# Side-chain edits in a nanobody against Slr0393

The target was the Slr0393 protein from Cyanophyceae, possibly a single domain of it.

Target sequence: MNEDLDNDFQKLYEKYKLARRKFCHDLEKLQRREENIRGYYTPRNVFNRWRDSIEGKKWKQNQYEKQQGKCACFGCAFVAQSPEYLEIDHIKPIATHPELSVNIKNLRLLCPPCNKRKGGR

Starting nanobody, numbered sequentially along the chain: ELQLVESGGGLVQAGGSLTVSCAASGDTISDYILGWSRQAPGKERELVAEILPMSAADYADTVKGRFTISRDNAKNTLYLQMNSLKPEDTAMYYCAANNPDAEFIIHHWGQGTQVTVSG

All structures and binding effects described here were inferred by computation rather than observed in experiments.

## CDR2 and target K92

Round 1 made the edit M54D in CDR2, where the methionine lay against target K92. M54D merited a look, because it improved predicted binding. The aspartate stayed against K92, while binder H107 gained a hydrogen bond to the backbone of target A72 and the backbone of binder P100 lost one to target K66. A negative charge probably suited the neighboring lysine. This variant became the template, the best design so far, on which further edits were made and judged.

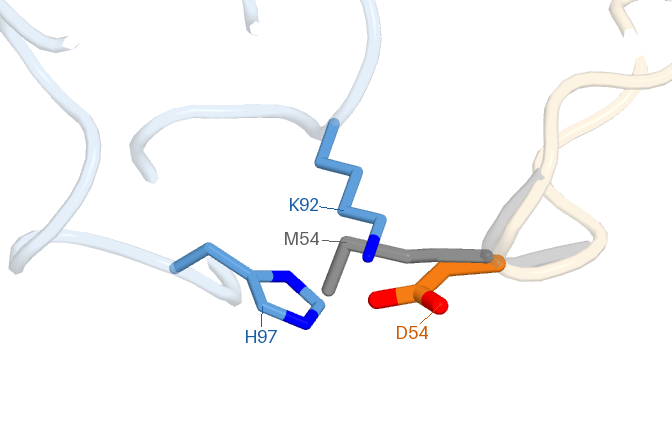
M54D beside target K92 and H97, with the old side chain in gray, the new one in orange and target residues in blue. Dashes in these pictures mark polar contacts in a single prediction; only those that persist from model to model count as bonds in the text.

## The surroundings of target F74

Round 2 introduced I33W in CDR1, where the isoleucine touched target F74 and I91. The variant's predicted affinity decreased sharply, and the template was kept. No reliable complex emerged, so the cause was uncertain, but tryptophan may have been too large for the space beside F74.

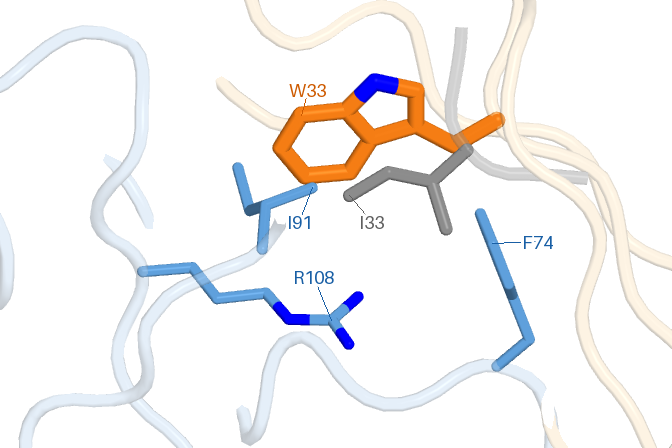
I33W with target F74, I91 and R108.

In round 3, E50F replaced a CDR2 glutamate that rested on target F74 and formed a salt bridge with target R108. The computed verdict on binding was strongly unfavorable, and the edit was dropped. The variant could not be placed on the target with confidence. Phenylalanine cannot form a salt bridge, and its ring may also have crowded the site.

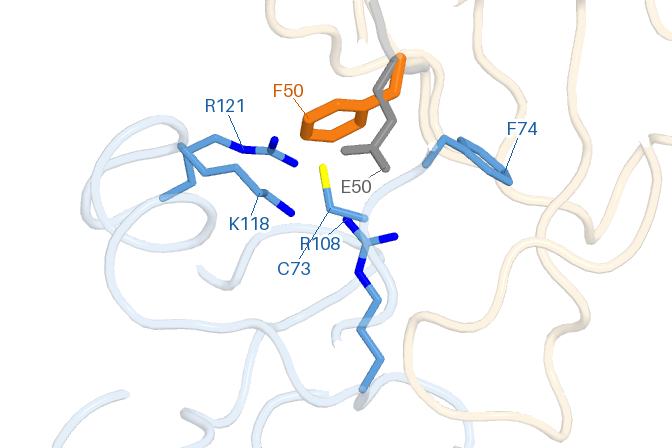
E50F with target C73, F74, R108, K118 and R121.

Round 4 tested N98R in CDR3, where the asparagine also contacted target F74. The effect on modelled binding was strongly negative, so N98 stayed. No dependable arrangement was found, possibly because a long, positive side chain was unwelcome near target R108.

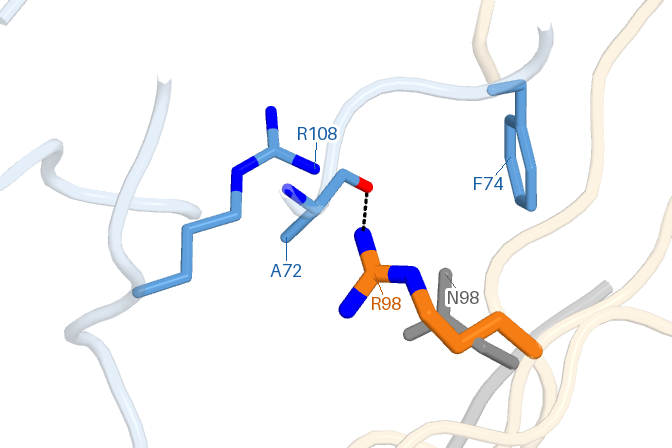
N98R with target A72, F74 and R108.

## The loops facing target K66, Q68 and K92

Round 5 made A102D in CDR3, at an alanine whose backbone hydrogen-bonded to target K66. What the edit produced was much weaker predicted binding, and it was set aside. There was no trustworthy structure to explain why, although aspartate might have disturbed the loop shape supporting that bond.

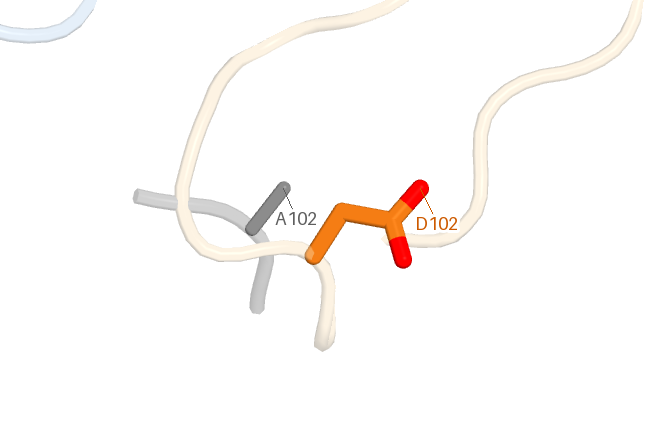
A102D, with no target residue near enough to be drawn.

In round 6, F104I replaced a CDR3 phenylalanine that only grazed target E65 and K66. The predicted outcome for target engagement was an improvement, and the edit entered the template. Isoleucine settled against target Q68. Binder L52 gained contact with target K92 and binder P100 recovered its backbone bond to K66, while binder E50 lost contact with target F74. The smaller, branched side chain seemingly fitted this surface better than the ring.

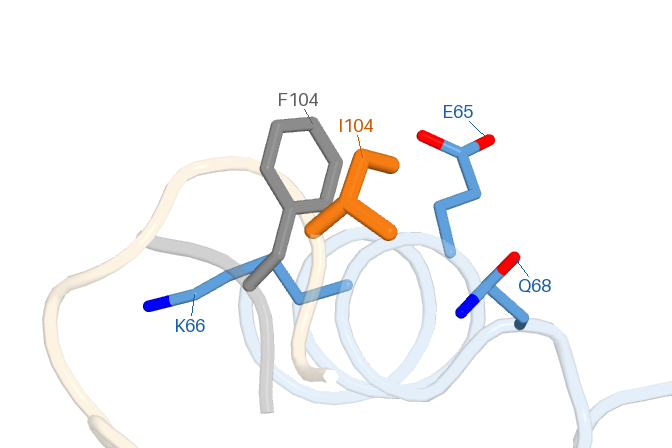
F104I with target E65, K66 and Q68.

Round 7 introduced A56D in CDR2, where the alanine touched target K92. The edit deserved attention because it improved computed binding, and it was carried forward. The aspartate made no consistent target contact in this model, and the bond from binder P100 to target K66 disappeared again. The contacts did not explain the gain, though longer-range attraction to K92 was plausible.

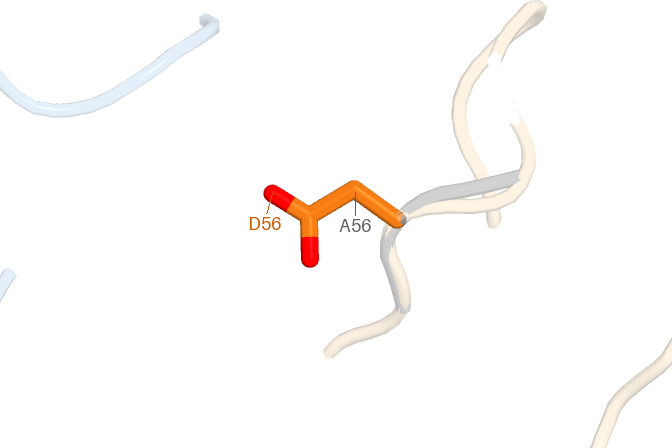
A56D, with no target residue close enough to appear.

Round 8 tested I104D, replacing the CDR3 isoleucine that lay against target Q68. The variant's expected affinity fell steeply, and I104 was retained. No binding geometry could be assigned with confidence. Partly burying a charge may have been costly, since a carboxylate gives up its surrounding water reluctantly.

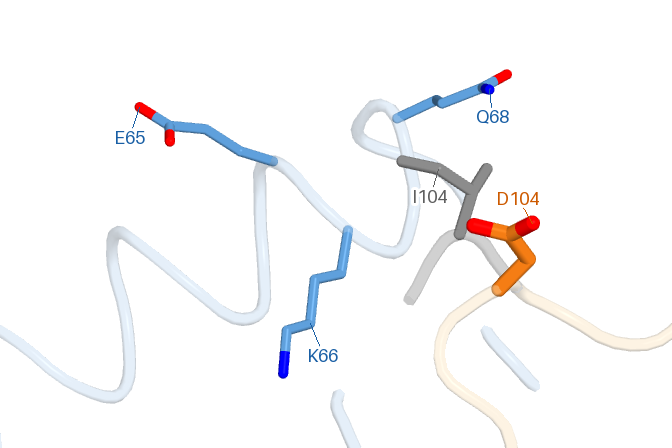
I104D with target E65, K66 and Q68.

In round 9, I104P altered the same neighbor of target Q68. Evaluated for predicted binding, it was judged strongly unfavorable and was discarded. Proline still touched Q68, and binder E103 gained contact with target K66, so the contacts alone did not account for the loss. Proline's restricted backbone may have strained this stretch of CDR3.

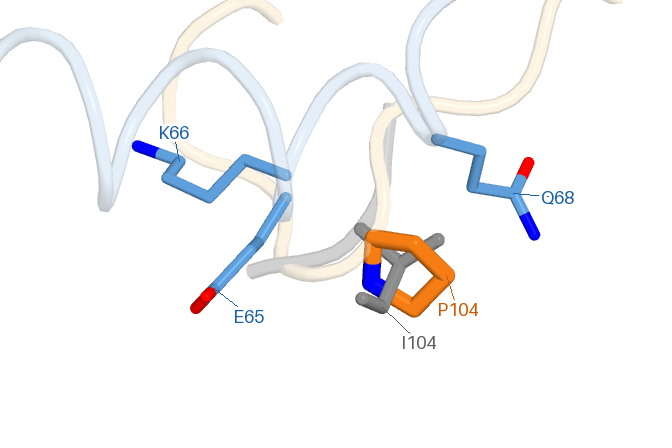
I104P with target E65, K66 and Q68.

## CDR3 across target K66, A72, F74 and R108

Round 10 combined two CDR3 edits, N98Y+E103P. The asparagine had rested on target F74, whereas the glutamate had only brushed target K66. Their joint effect on predicted binding was positive, and both joined the template. Y98 kept the F74 contact and added a hydrogen bond to target R108, P103 remained at the fringe of K66, and the backbone of binder I105 gained a hydrogen bond to target Q68. Tyrosine plausibly served both F74 and R108, and proline may have steadied the loop, but this round could not separate their contributions.

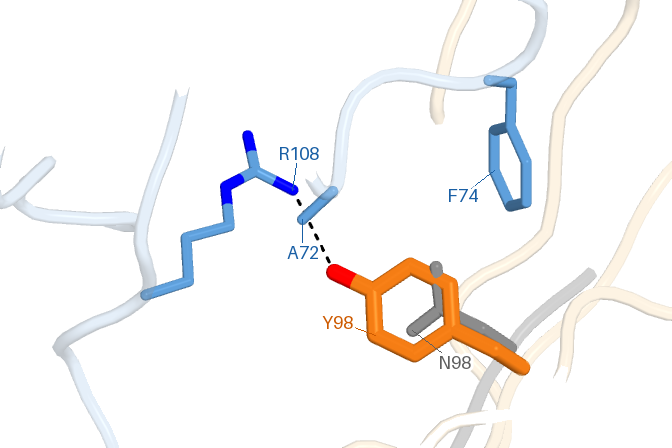
N98Y with target A72, F74 and R108.

Round 11 made Y98K, removing the tyrosine that touched target F74 and bonded to target R108. The edit produced far weaker modelled binding and was not kept. The complex could not be predicted reliably. As with arginine earlier, repulsion from R108 was a reasonable suspicion.

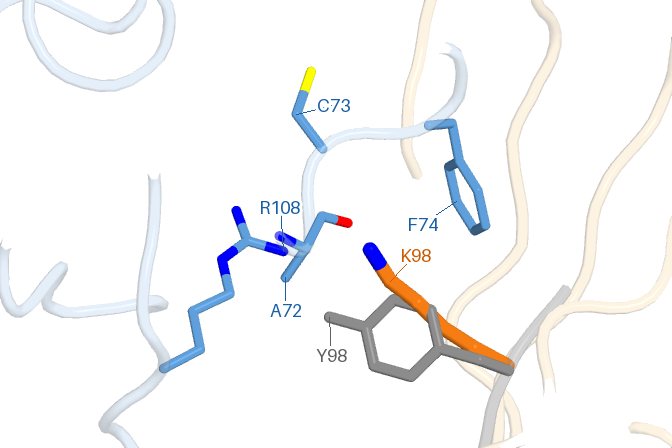
Y98K with target A72, C73, F74 and R108.

In round 12, Y98L replaced the same partner of target F74 and R108 with leucine. The computed outcome for engagement was a large loss, so the template stood. Leucine still met F74 but offered no hydrogen bond to R108, and binder H107 lost its bond to the backbone of target A72. Hydrophobic contact alone was apparently insufficient here.

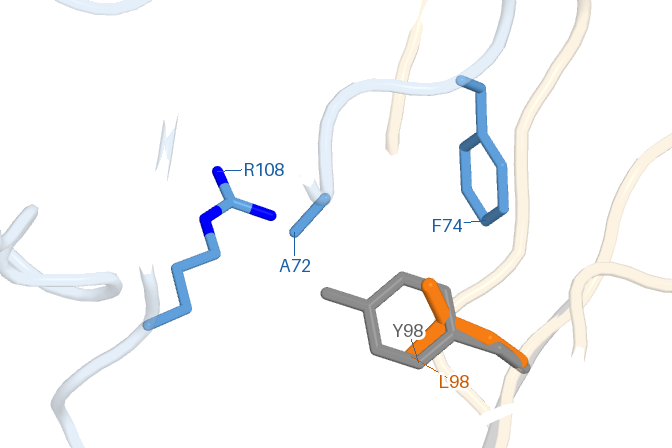
Y98L with target A72, F74 and R108.

Round 13 tested I104T+H107F in CDR3. The isoleucine had contacted target Q68, while the histidine had touched target A72 and F74 and hydrogen-bonded to the A72 backbone. The pair was of interest because it hardly moved predicted binding, and the template was unchanged. T104 still met Q68, F107 lay against A72 and F74 without the hydrogen bond, and binder E50 regained contact with F74. Threonine, branched like isoleucine, and phenylalanine, aromatic like histidine, may each have been adequate substitutes, although opposing effects could also have cancelled.

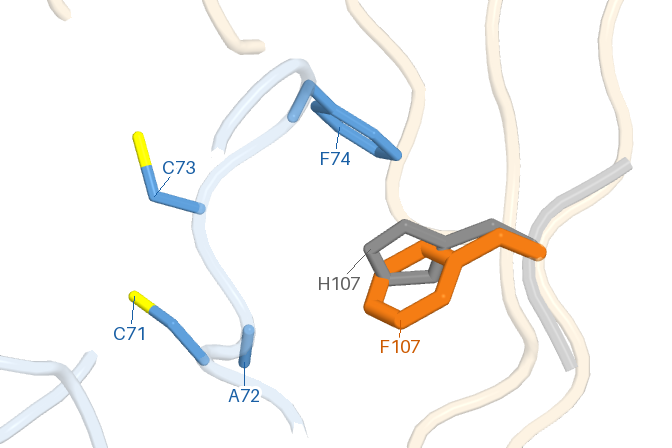
H107F with target C71, A72, C73 and F74.

Round 14 introduced Y98E at the tyrosine that spanned target F74 and R108. The variant's predicted affinity decreased, and Y98 stayed. Glutamate touched F74 but made no bond to R108. It was less damaging than lysine, consistent with a positive neighbor, yet complementary charge apparently could not replace the tyrosine's shape and reach.

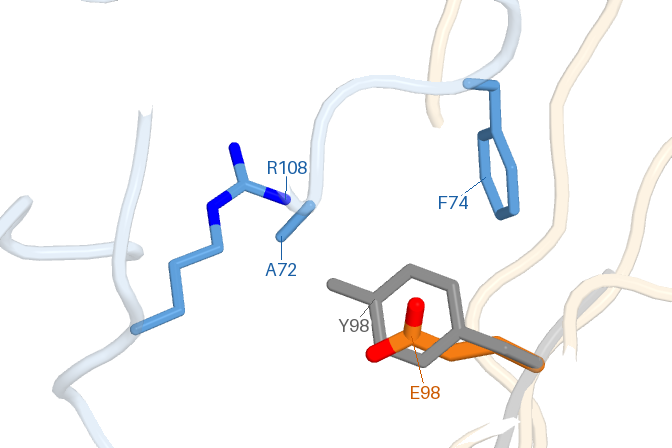
Y98E with target A72, F74 and R108.

In round 15, P103Y replaced the CDR3 proline that skimmed target K66. The computed assessment of binding was unfavorable, and proline was kept. Tyrosine likewise made only glancing contact with K66, leaving the loss unexplained by contacts. Proline's value here may have lain in restraining the loop.

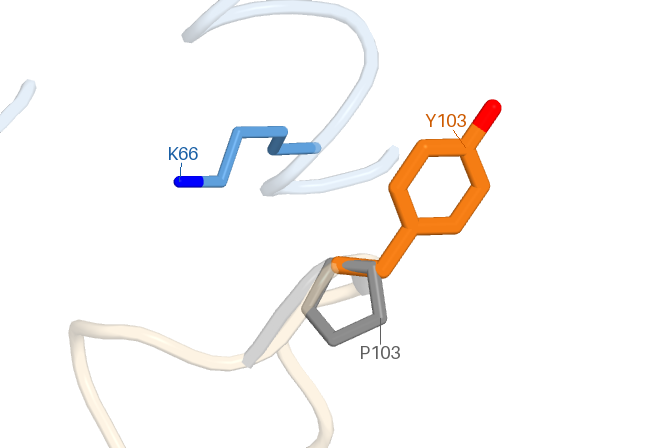
P103Y with target K66.

Round 16 made Y98V, again exchanging the side chain that met target F74 and R108. The effect on expected binding was negative, and the edit was rejected. Valine preserved contact with F74 but, like leucine and glutamate, lacked the bond to R108, which probably contributed to all three losses. Why valine fared better than leucine was uncertain, though it spared the bond from binder H107 to target A72.

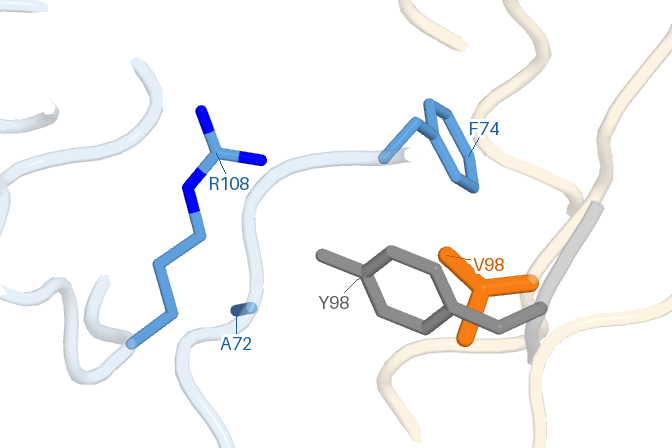
Y98V with target A72, F74 and R108.

## Around target F74, I91 and the cysteine loop

Round 17 tested G35L in CDR1, where the glycine scarcely reached target F74. What G35L produced was much weaker predicted binding, so glycine remained. No credible complex was obtained. The absence of a side chain may have been what left room for F74.

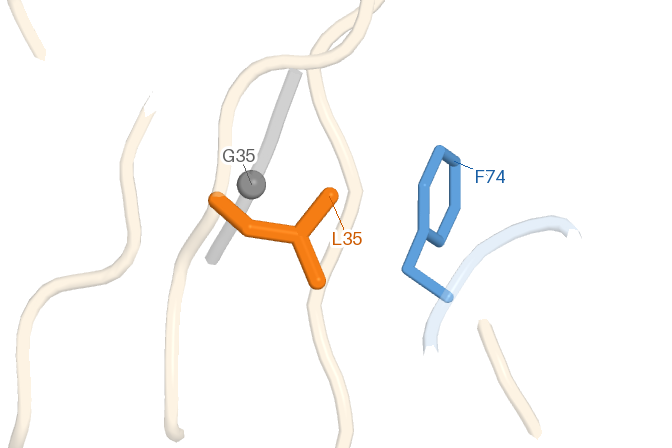
G35L with target F74.

In round 18, L52Y replaced a CDR2 leucine that sat against target I91 and K92. The modelled outcome for engagement was a loss, and leucine was retained. Tyrosine touched I91 but not K92. Binder E50 regained contact with target F74, while binder framework residue S37 lost a hydrogen bond to the F74 backbone. The larger ring may have shifted how the nanobody was seated.

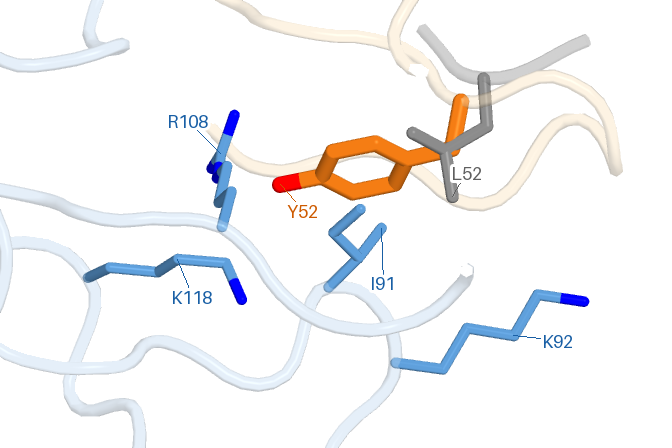
L52Y with target I91, K92, R108 and K118.

Round 19 introduced H107K in CDR3, at the histidine that touched target A72 and F74 and bonded to the A72 backbone. H107K was instructive because it left predicted binding about the same, and it was not adopted. Lysine still touched A72 and now hydrogen-bonded to the backbones of target C71, C73 and C76, but no longer lay against F74. Binder S37 lost its bond to F74, while binder E50 gained contact with that residue. The new interactions probably only offset those given up.

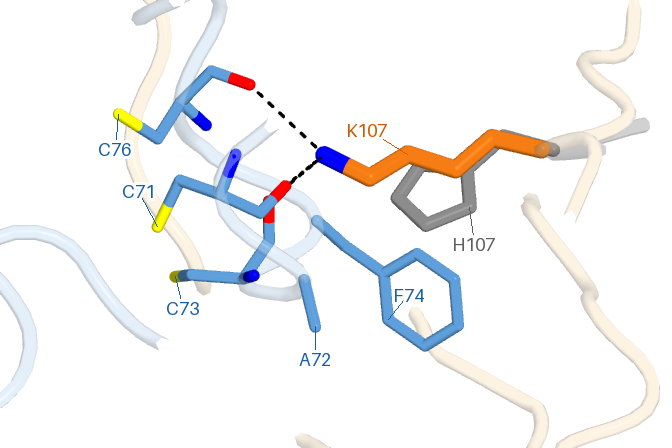
H107K with target C71, A72, C73, F74 and C76.

## The whole interface

The best design overall was the template from round 10, carrying M54D+A56D+N98Y+E103P+F104I. Its predicted binding was far better than that of the starting nanobody.

Final sequence: ELQLVESGGGLVQAGGSLTVSCAASGDTISDYILGWSRQAPGKERELVAEILPDSDADYADTVKGRFTISRDNAKNTLYLQMNSLKPEDTAMYYCAAYNPDAPIIIHHWGQGTQVTVSG

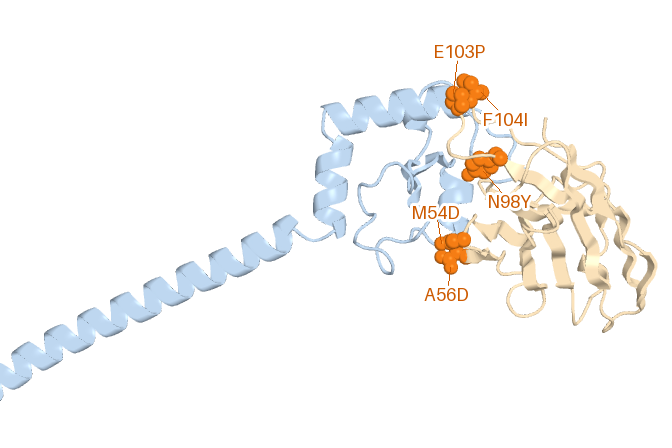
The final complex, with the target in pale blue, the binder in pale orange and side chains that differ from the start as orange spheres.

The predictions favored a binder that enclosed target F74, using I33, L47, A96, Y98, H107 and W109, with S37 bonding to its backbone. Beside it, target R108 took a salt bridge from binder E50 and a hydrogen bond from Y98. Every replacement of that tyrosine lowered predicted binding, suggesting a preference for an aromatic ring with a polar tip.

The favored design also met the target's positive charges with acidic side chains. In the final model, binder D54 and D56 both formed salt bridges with target K92, while binder D58 paired with target R121 and binder D101 with target K105. Along target K66 to Q68, CDR3 bonded through the backbones of A102 and I105. There the predictions preferred proline at 103 and a compact, branched, uncharged residue at 104. Binder position 107 was more permissive, accepting lysine and, alongside I104T, phenylalanine.

The predictions argued against added bulk at binder positions 33, 35 and 52, a ring in place of E50, positive charge at 98, aspartate at 102 or 104, and proline at 104. Overall, they favored a snug, uncrowded pocket for target F74, with polar partners for target R108 and acidic ones for target K92.